# Side-chain edits in a minibinder against NifQ

The target was the nitrogen fixation protein NifQ from Enterobacterales.

Target sequence: MGQTPEIWLRYLVDNHLRGLSRFPTRMNLDDGAWQALLQRLELTETARPEYLHQQDELLSSLLMPRRQECEQLADWLSQYMAEQAAPMHLLIASASMGFNHLWQDLGLASRAQLRELMTVCFTPLVAMNDKNMRWKKFFYRQVCLTQDGELMCRSPSCESCSEIDFCFSPED

Starting binder: NLIDELFDLLEEIFKAKNIEELIKKRDKFNKKVEKFMEENDDDDDIFMIKFIFEKAEKFLEKIYEKQLEKFKN

The predicted pose of the binder on its target:
Amino acid sequence: MGQTPEIWLRYLVDNHLRGLSRFPTRMNLDDGAWQALLQRLELTETARPEYLHQQDELLSSLLMPRRQECEQLADWLSQYMAEQAAPMHLLIASASMGFNHLWQDLGLASRAQLRELMTVCFTPLVAMNDKNMRWKKFFYRQVCLTQDGELMCRSPSCESCSEIDFCFSPED
Amino acid sequence: NLIDELFDLLEEIFKAKNIEELIKKRDKFNKKVEKFMEENDDDDDIFMIKFIFEKAEKFLEKIYEKQLEKFKN
């Protein structure tokens, strides 16, 4: 299924417009990039309920402390991305900052779909993740090792809190 | 989880049909947050969770006030 980055981009954006994913406003893209992406994918925001927009805005507010971490991950991901997959690196980085499993925040149906997406859009990373580590954990480890374990790579996250599973589904 | 409940609450606030329904939904959410904070009072690892609820509470207050104005007409 999903043989091209374009198919995966359309799937993520369409699911988000339908309220099936968890992204900040405009999937964390600036307005120009967002409008260009919608036009490219032949999708529209018309008739989107206001509460979905407010859910996006709430998430934007909650994830603001992780903005720098998100930018660092996106930059790192871009080094391994198929050229035609842009801006998938921004979407993956944004969803990785969220509170659910990465595949859920992306609006995917399964971890298997996430691996398919990564295989199409970030082929070298699938080879690098040879132990099939959960993708958020893999990203965190790679970025921190690249930056020599800087504390900025290990912002306080929910993964270290034993009570988070009752409030905010854990990330991988 | 509470993040999903926050998202559901936003939907319910926008769909509230009258002032009584709006107040009921706000009170229900506040009660759940209060209960969670009581059950996790001594957990040092929930600092980020407390930060999240403080930000969410401020955001929800703004939305609640906006929706309440619709019923004052």

Every structure and every effect on binding described here was computed by a model that predicts and scores interfaces, and none was measured.

## The binder's third helix and N-terminal end

Round 1 tried Phe59→Val in the binder's third helix, and predicted affinity fell. The phenylalanine had rested against target Gln54, Glu57 and Leu58, whereas the shorter valine no longer reached Glu57. Binder Lys55 and Ala56 gained contacts, but Phe7 and Phe14 on the first helix lost some, so the cost may have extended beyond the edited site.

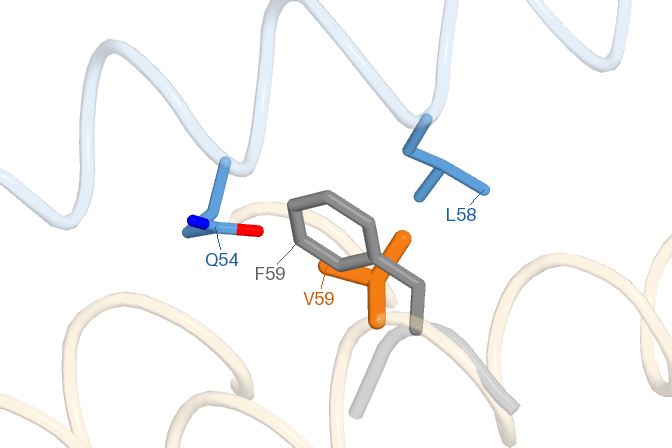
Phe59→Val beside target Gln54 and Leu58, with the old binder laid onto the new pose, the old side chain in gray, the new one in orange and target residues in blue. Here and below, any dashes link polar atoms that lie close in one sampled model; the text follows the consensus of the predictions, so the two can differ.

In round 2, Asp45→Met, also in the third helix, was predicted to be harmless but no improvement. Aspartate had only grazed target Cys161, and methionine only grazed Cys167, so the hydrophobic side chain apparently found little to cover. Elsewhere, binder Leu6 met target Leu58, and binder Asp4 lost its salt bridge to target Arg22. The starting sequence remained the working design.

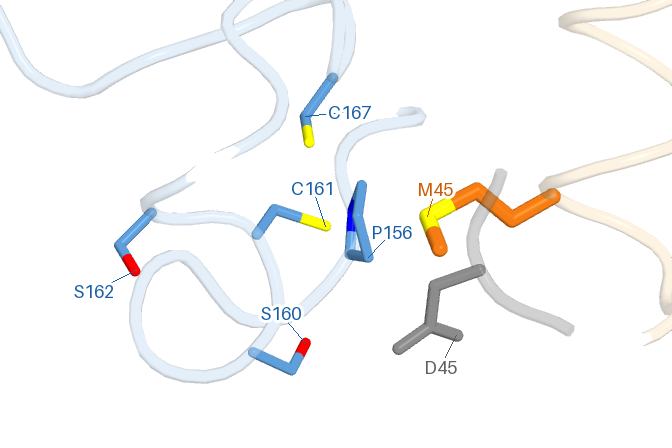
Asp45→Met with target Pro156, Ser160, Cys161, Ser162 and Cys167.

Leu2→Ala, at the start of the binder's first helix, was inferior by the score in round 3. Leucine had leaned on target Cys167, while alanine, with just a methyl group, made no lasting contact with NifQ.

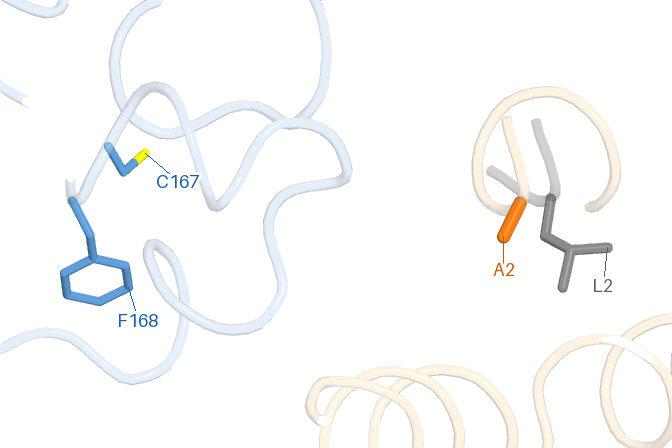
Leu2→Ala near target Cys167 and Phe168.

Round 4 tested Phe59→Trp, and the modelled interface deteriorated. The larger ring stayed on target Glu57 and Leu58 but lost Gln54. Binder Asn1 and Leu6 gained contacts, although binder Asp45 also came close to the like charge of target Glu163. More aromatic surface at position 59 seemed to be no substitute for fit.

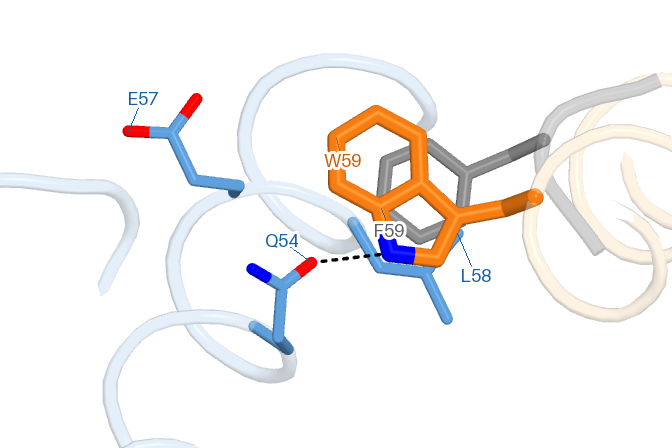
Phe59→Trp with target Gln54, Glu57 and Leu58.

Ile52→Glu, in round 5, was predicted to diminish binding. This third-helix isoleucine had sat against target Leu62 and Phe99, but glutamate merely brushed Leu62 and Ser160. Binder Phe51 also came away from target Pro65, though binder Lys55 gained a hydrogen bond to the backbone of target Ser61. The likely problem was a carboxylate facing a hydrophobic patch, which offers little to replace the water around a charge.

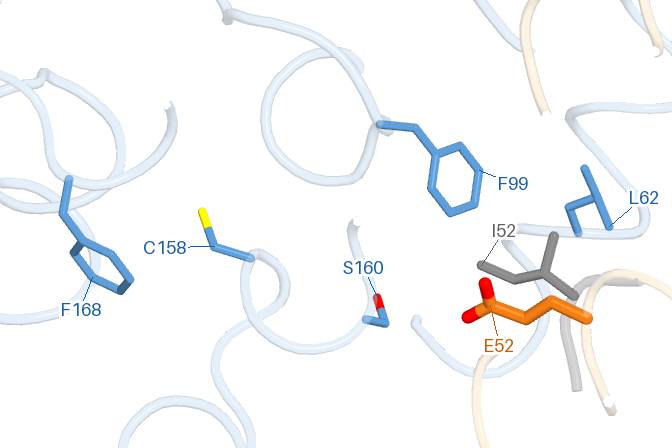
Ile52→Glu among target Leu62, Phe99, Cys158, Ser160 and Phe168.

## The second helix and the surface along NifQ's helix

Round 6 made the edit Phe36→Val in the binder's second helix, and predicted affinity held level. Neither side chain engaged the target consistently, which may explain the indifference. A new contact between binder Met48 and target Phe166 brought no evident benefit, and the edit was not kept.

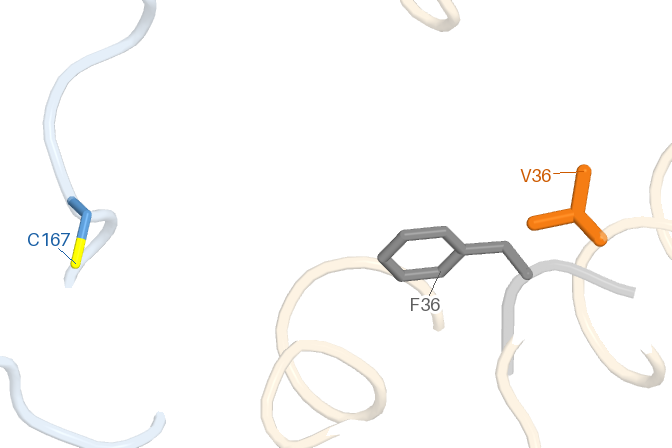
Phe36→Val with target Cys167.

With Leu2→Tyr in round 7, the design was about equal by the score, and Leu2 stayed. Tyrosine lost the contact with target Cys167 just as alanine had, so that loss alone could not explain round 3. The position may simply need some bulk, perhaps to support the binder's own structure.

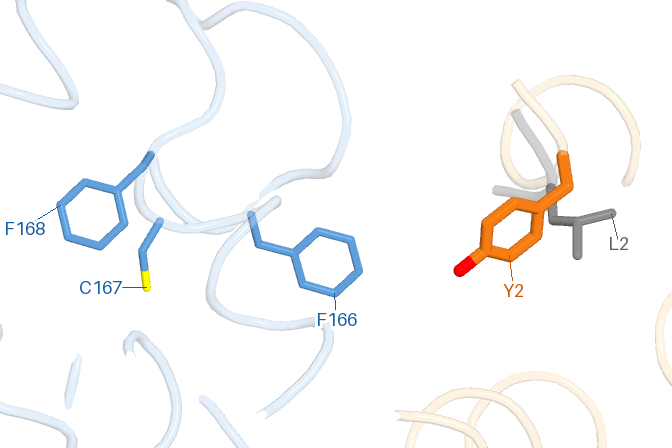
Leu2→Tyr near target Phe166, Cys167 and Phe168.

Phe59→Asp was predicted to be harmful in round 8. Aspartate kept target Leu58 and formed a hydrogen bond to Ser61, but it gave up Gln54 and Glu57. Binder Ile63 lost target Gln54 too, while binder Leu6, Leu10 and Ile49 picked up contacts. Short reach and a negative charge near target Glu57 were both plausible liabilities.

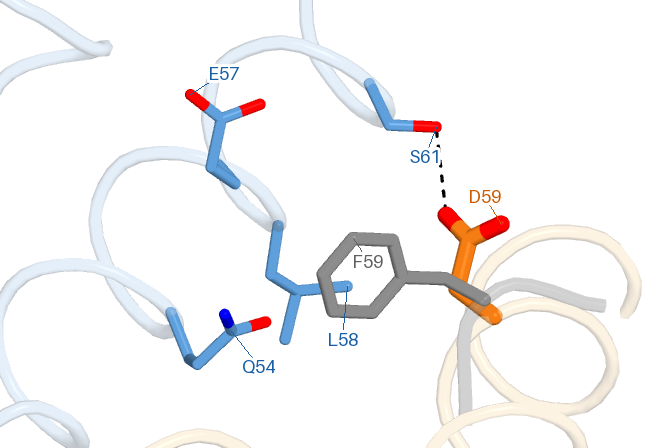
Phe59→Asp with target Gln54, Glu57, Leu58 and Ser61.

Round 9 introduced Leu10→Ala in the first helix, and predicted affinity fell sharply. Leucine had lain against target Gln54 and Gln55, and alanine held on to neither. The binder shifted on the target, and its Phe7, Phe14 and Phe59 lost target Leu59, Gln54 and Glu57 respectively, with Phe59 now touching Gln55. This suggested that Leu10 helped seat both contacting helices. The working design was still the starting sequence.

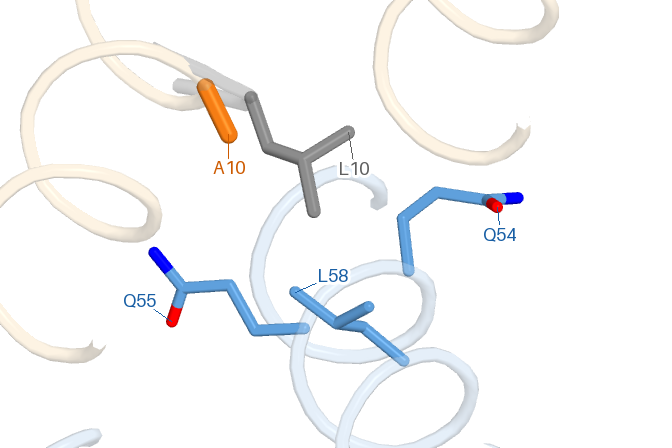
Leu10→Ala facing target Gln54, Gln55 and Leu58.

Round 10 introduced Phe7→Leu, one turn earlier on that helix, and the modelled interface improved. Leucine retained the contacts with target Arg22, Gln55 and Leu58 and the backbone hydrogen bond to Gln55, losing only Leu59. Around it, binder Asp8 formed a salt bridge with target Arg22, binder Ile3 reached target Leu62, and binder Asn1 hydrogen-bonded to the backbone of target Phe99. A smaller but still hydrophobic side chain may have let the helix settle more snugly. Leu7 became part of the working design.

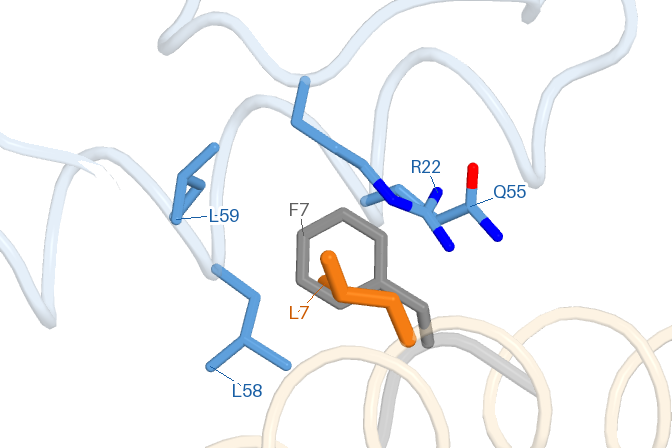
Phe7→Leu with target Arg22, Gln55, Leu58 and Leu59.

## The first helix and the binder's C-terminal end

In round 11, Glu11→Lys left predicted affinity essentially unchanged. Glutamate had both touched and hydrogen-bonded to target Tyr51. Lysine kept the contact without the bond, and binder Lys15 lost touch with the same tyrosine. Since a full charge reversal was tolerated, neither the charge nor the bond appeared essential. The working design kept Glu11.

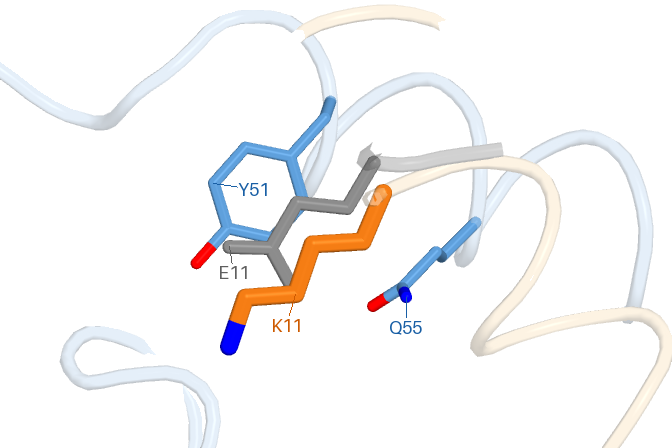
Glu11→Lys beside target Tyr51 and Gln55.

Phe71→Leu, near the far end of the third helix, was neutral by the score in round 12 and was not adopted. Neither residue had a stable partner on NifQ. The contact between binder Lys15 and target Tyr51 disappeared again, with no apparent cost.

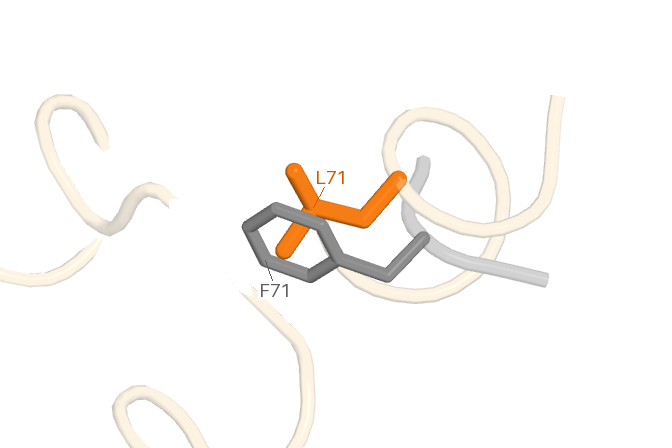
Phe71→Leu, with no target residue close enough to be drawn.

Round 13 tried Ile3→Leu in the first helix, which was predicted to diminish binding greatly. Isoleucine had bridged target Leu62 and Phe99, whereas leucine touched only Phe99. Farther along the helix, binder Glu11 lost its hydrogen bond to target Tyr51, and binder Lys15 lost its contact there. Isoleucine and leucine have the same size and differ in where they branch, so shape was the probable cause. Ile3 was retained.

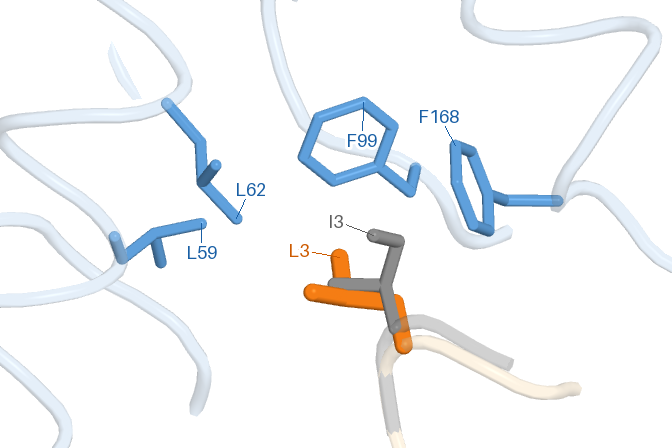
Ile3→Leu among target Leu59, Leu62, Phe99 and Phe168.

## The target-facing side of the third helix

Ile52→Leu, in round 14, was predicted to be harmless, with no gain to carry forward. In the model of the working design, Ile52 now lay against target Ile164, and leucine instead met Leu62 and Phe99. Taken with the glutamate result, this suggested that position 52 needed hydrophobic character but was less particular about branching than position 3.

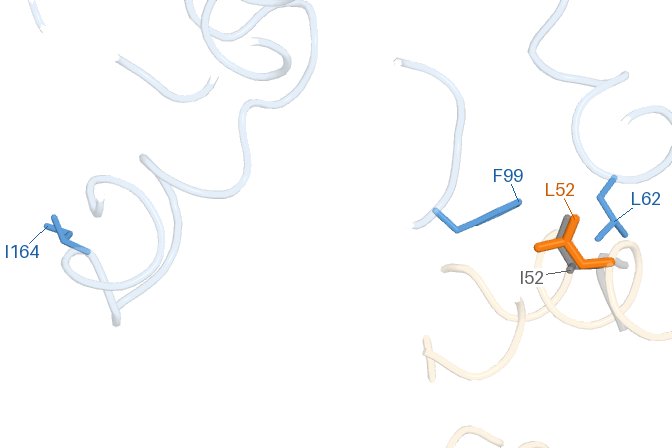
Ile52→Leu with target Leu62, Phe99 and Ile164.

Round 15 tested Phe59→Gln, and predicted affinity rose. Glutamine preserved the phenylalanine's contacts with target Gln54, Glu57 and Leu58 and added a hydrogen bond to Gln54. Binder Leu7 also reached target Leu59, and binder Phe51 and Lys55 met target Leu62, although binder Phe14 lost target Gln54.

Valine, tryptophan and aspartate had each lost target Gln54, Glu57 or both. Glutamine probably suited this partly polar surface because it was long and flexible enough to span it and ended in an uncharged amide. Gln59 joined Leu7 in the working design.

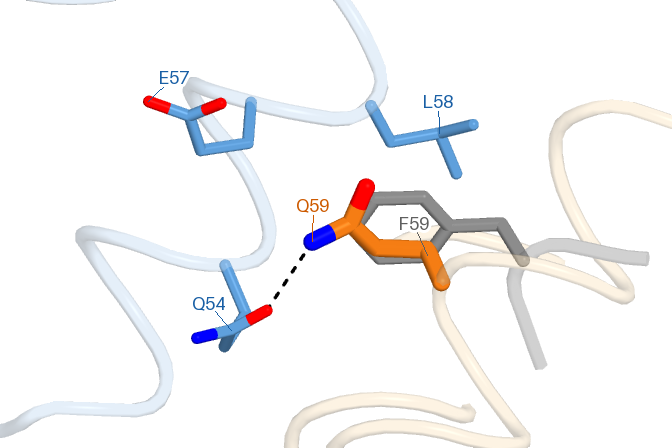
Phe59→Gln with target Gln54, Glu57 and Leu58.

With Ile49→Ala in round 16, the modelled interface deteriorated severely, and the edit was dropped. The residue's own contacts did not explain this: Ile49 had no persistent target contact in the working design, while alanine touched target Phe168. Elsewhere, binder Phe14 and Phe36 gained contacts, but binder Phe51, Lys55 and Lys66 lost their packing against target Leu62, Ser61 and Glu50 respectively. Those losses ran along the third helix, hinting that Ile49 helped hold it in position.

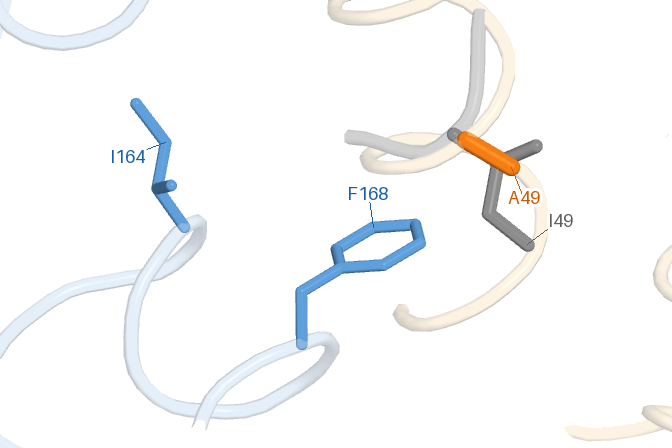
Ile49→Ala near target Ile164 and Phe168.

Ile63→Val made no appreciable difference to predicted binding in round 17. Both side chains rested on target Gln54, so isoleucine's extra carbon seemed dispensable. The working design kept Ile63.

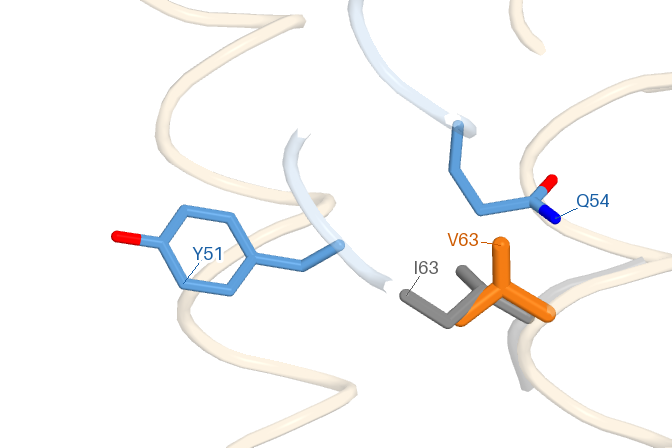
Ile63→Val with target Tyr51 and Gln54.

## The whole interface

The best design carried Phe7→Leu + Phe59→Gln. It was superior to the start by the score, and its interface was predicted with confidence.

Final binder: NLIDELLDLLEEIFKAKNIEELIKKRDKFNKKVEKFMEENDDDDDIFMIKFIFEKAEKQLEKIYEKQLEKFKN

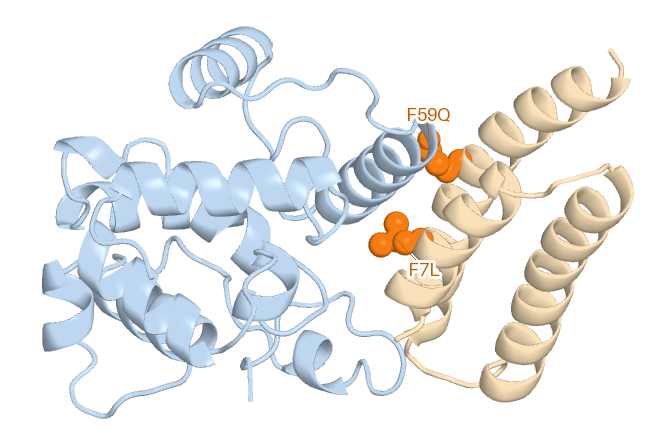
The final complex, with NifQ in pale blue, the binder in pale orange and the side chains changed by Phe7→Leu + Phe59→Gln as orange spheres.

The predictions favored a binder that laid its first and third helices along the target's stretch from Glu50 to Leu62, with aliphatic side chains of suitable shape at the center. On the binder, that meant isoleucine at 3 to bridge target Leu62 and Phe99, leucines at 7 and 10 against target Gln55 and Leu58, and isoleucine or leucine at 52. Bulk at binder positions 2 and 49 was also preferred, possibly for indirect support.

Where NifQ was more polar, the predictions favored glutamine at binder position 59, covering target Gln54, Glu57 and Leu58 while hydrogen-bonding to Gln54. The final model also had salt bridges from binder Asp4 and Asp8 to target Arg22 and from binder Lys66 to target Glu50, though no edit tested them directly. Binder positions 11, 36, 45, 63 and 71 each tolerated the one replacement tried. By these predictions, the choices to avoid were alanine at 10 or 49 and leucine at 3 above all, followed by alanine at 2, glutamate at 52, and valine, tryptophan or aspartate at 59.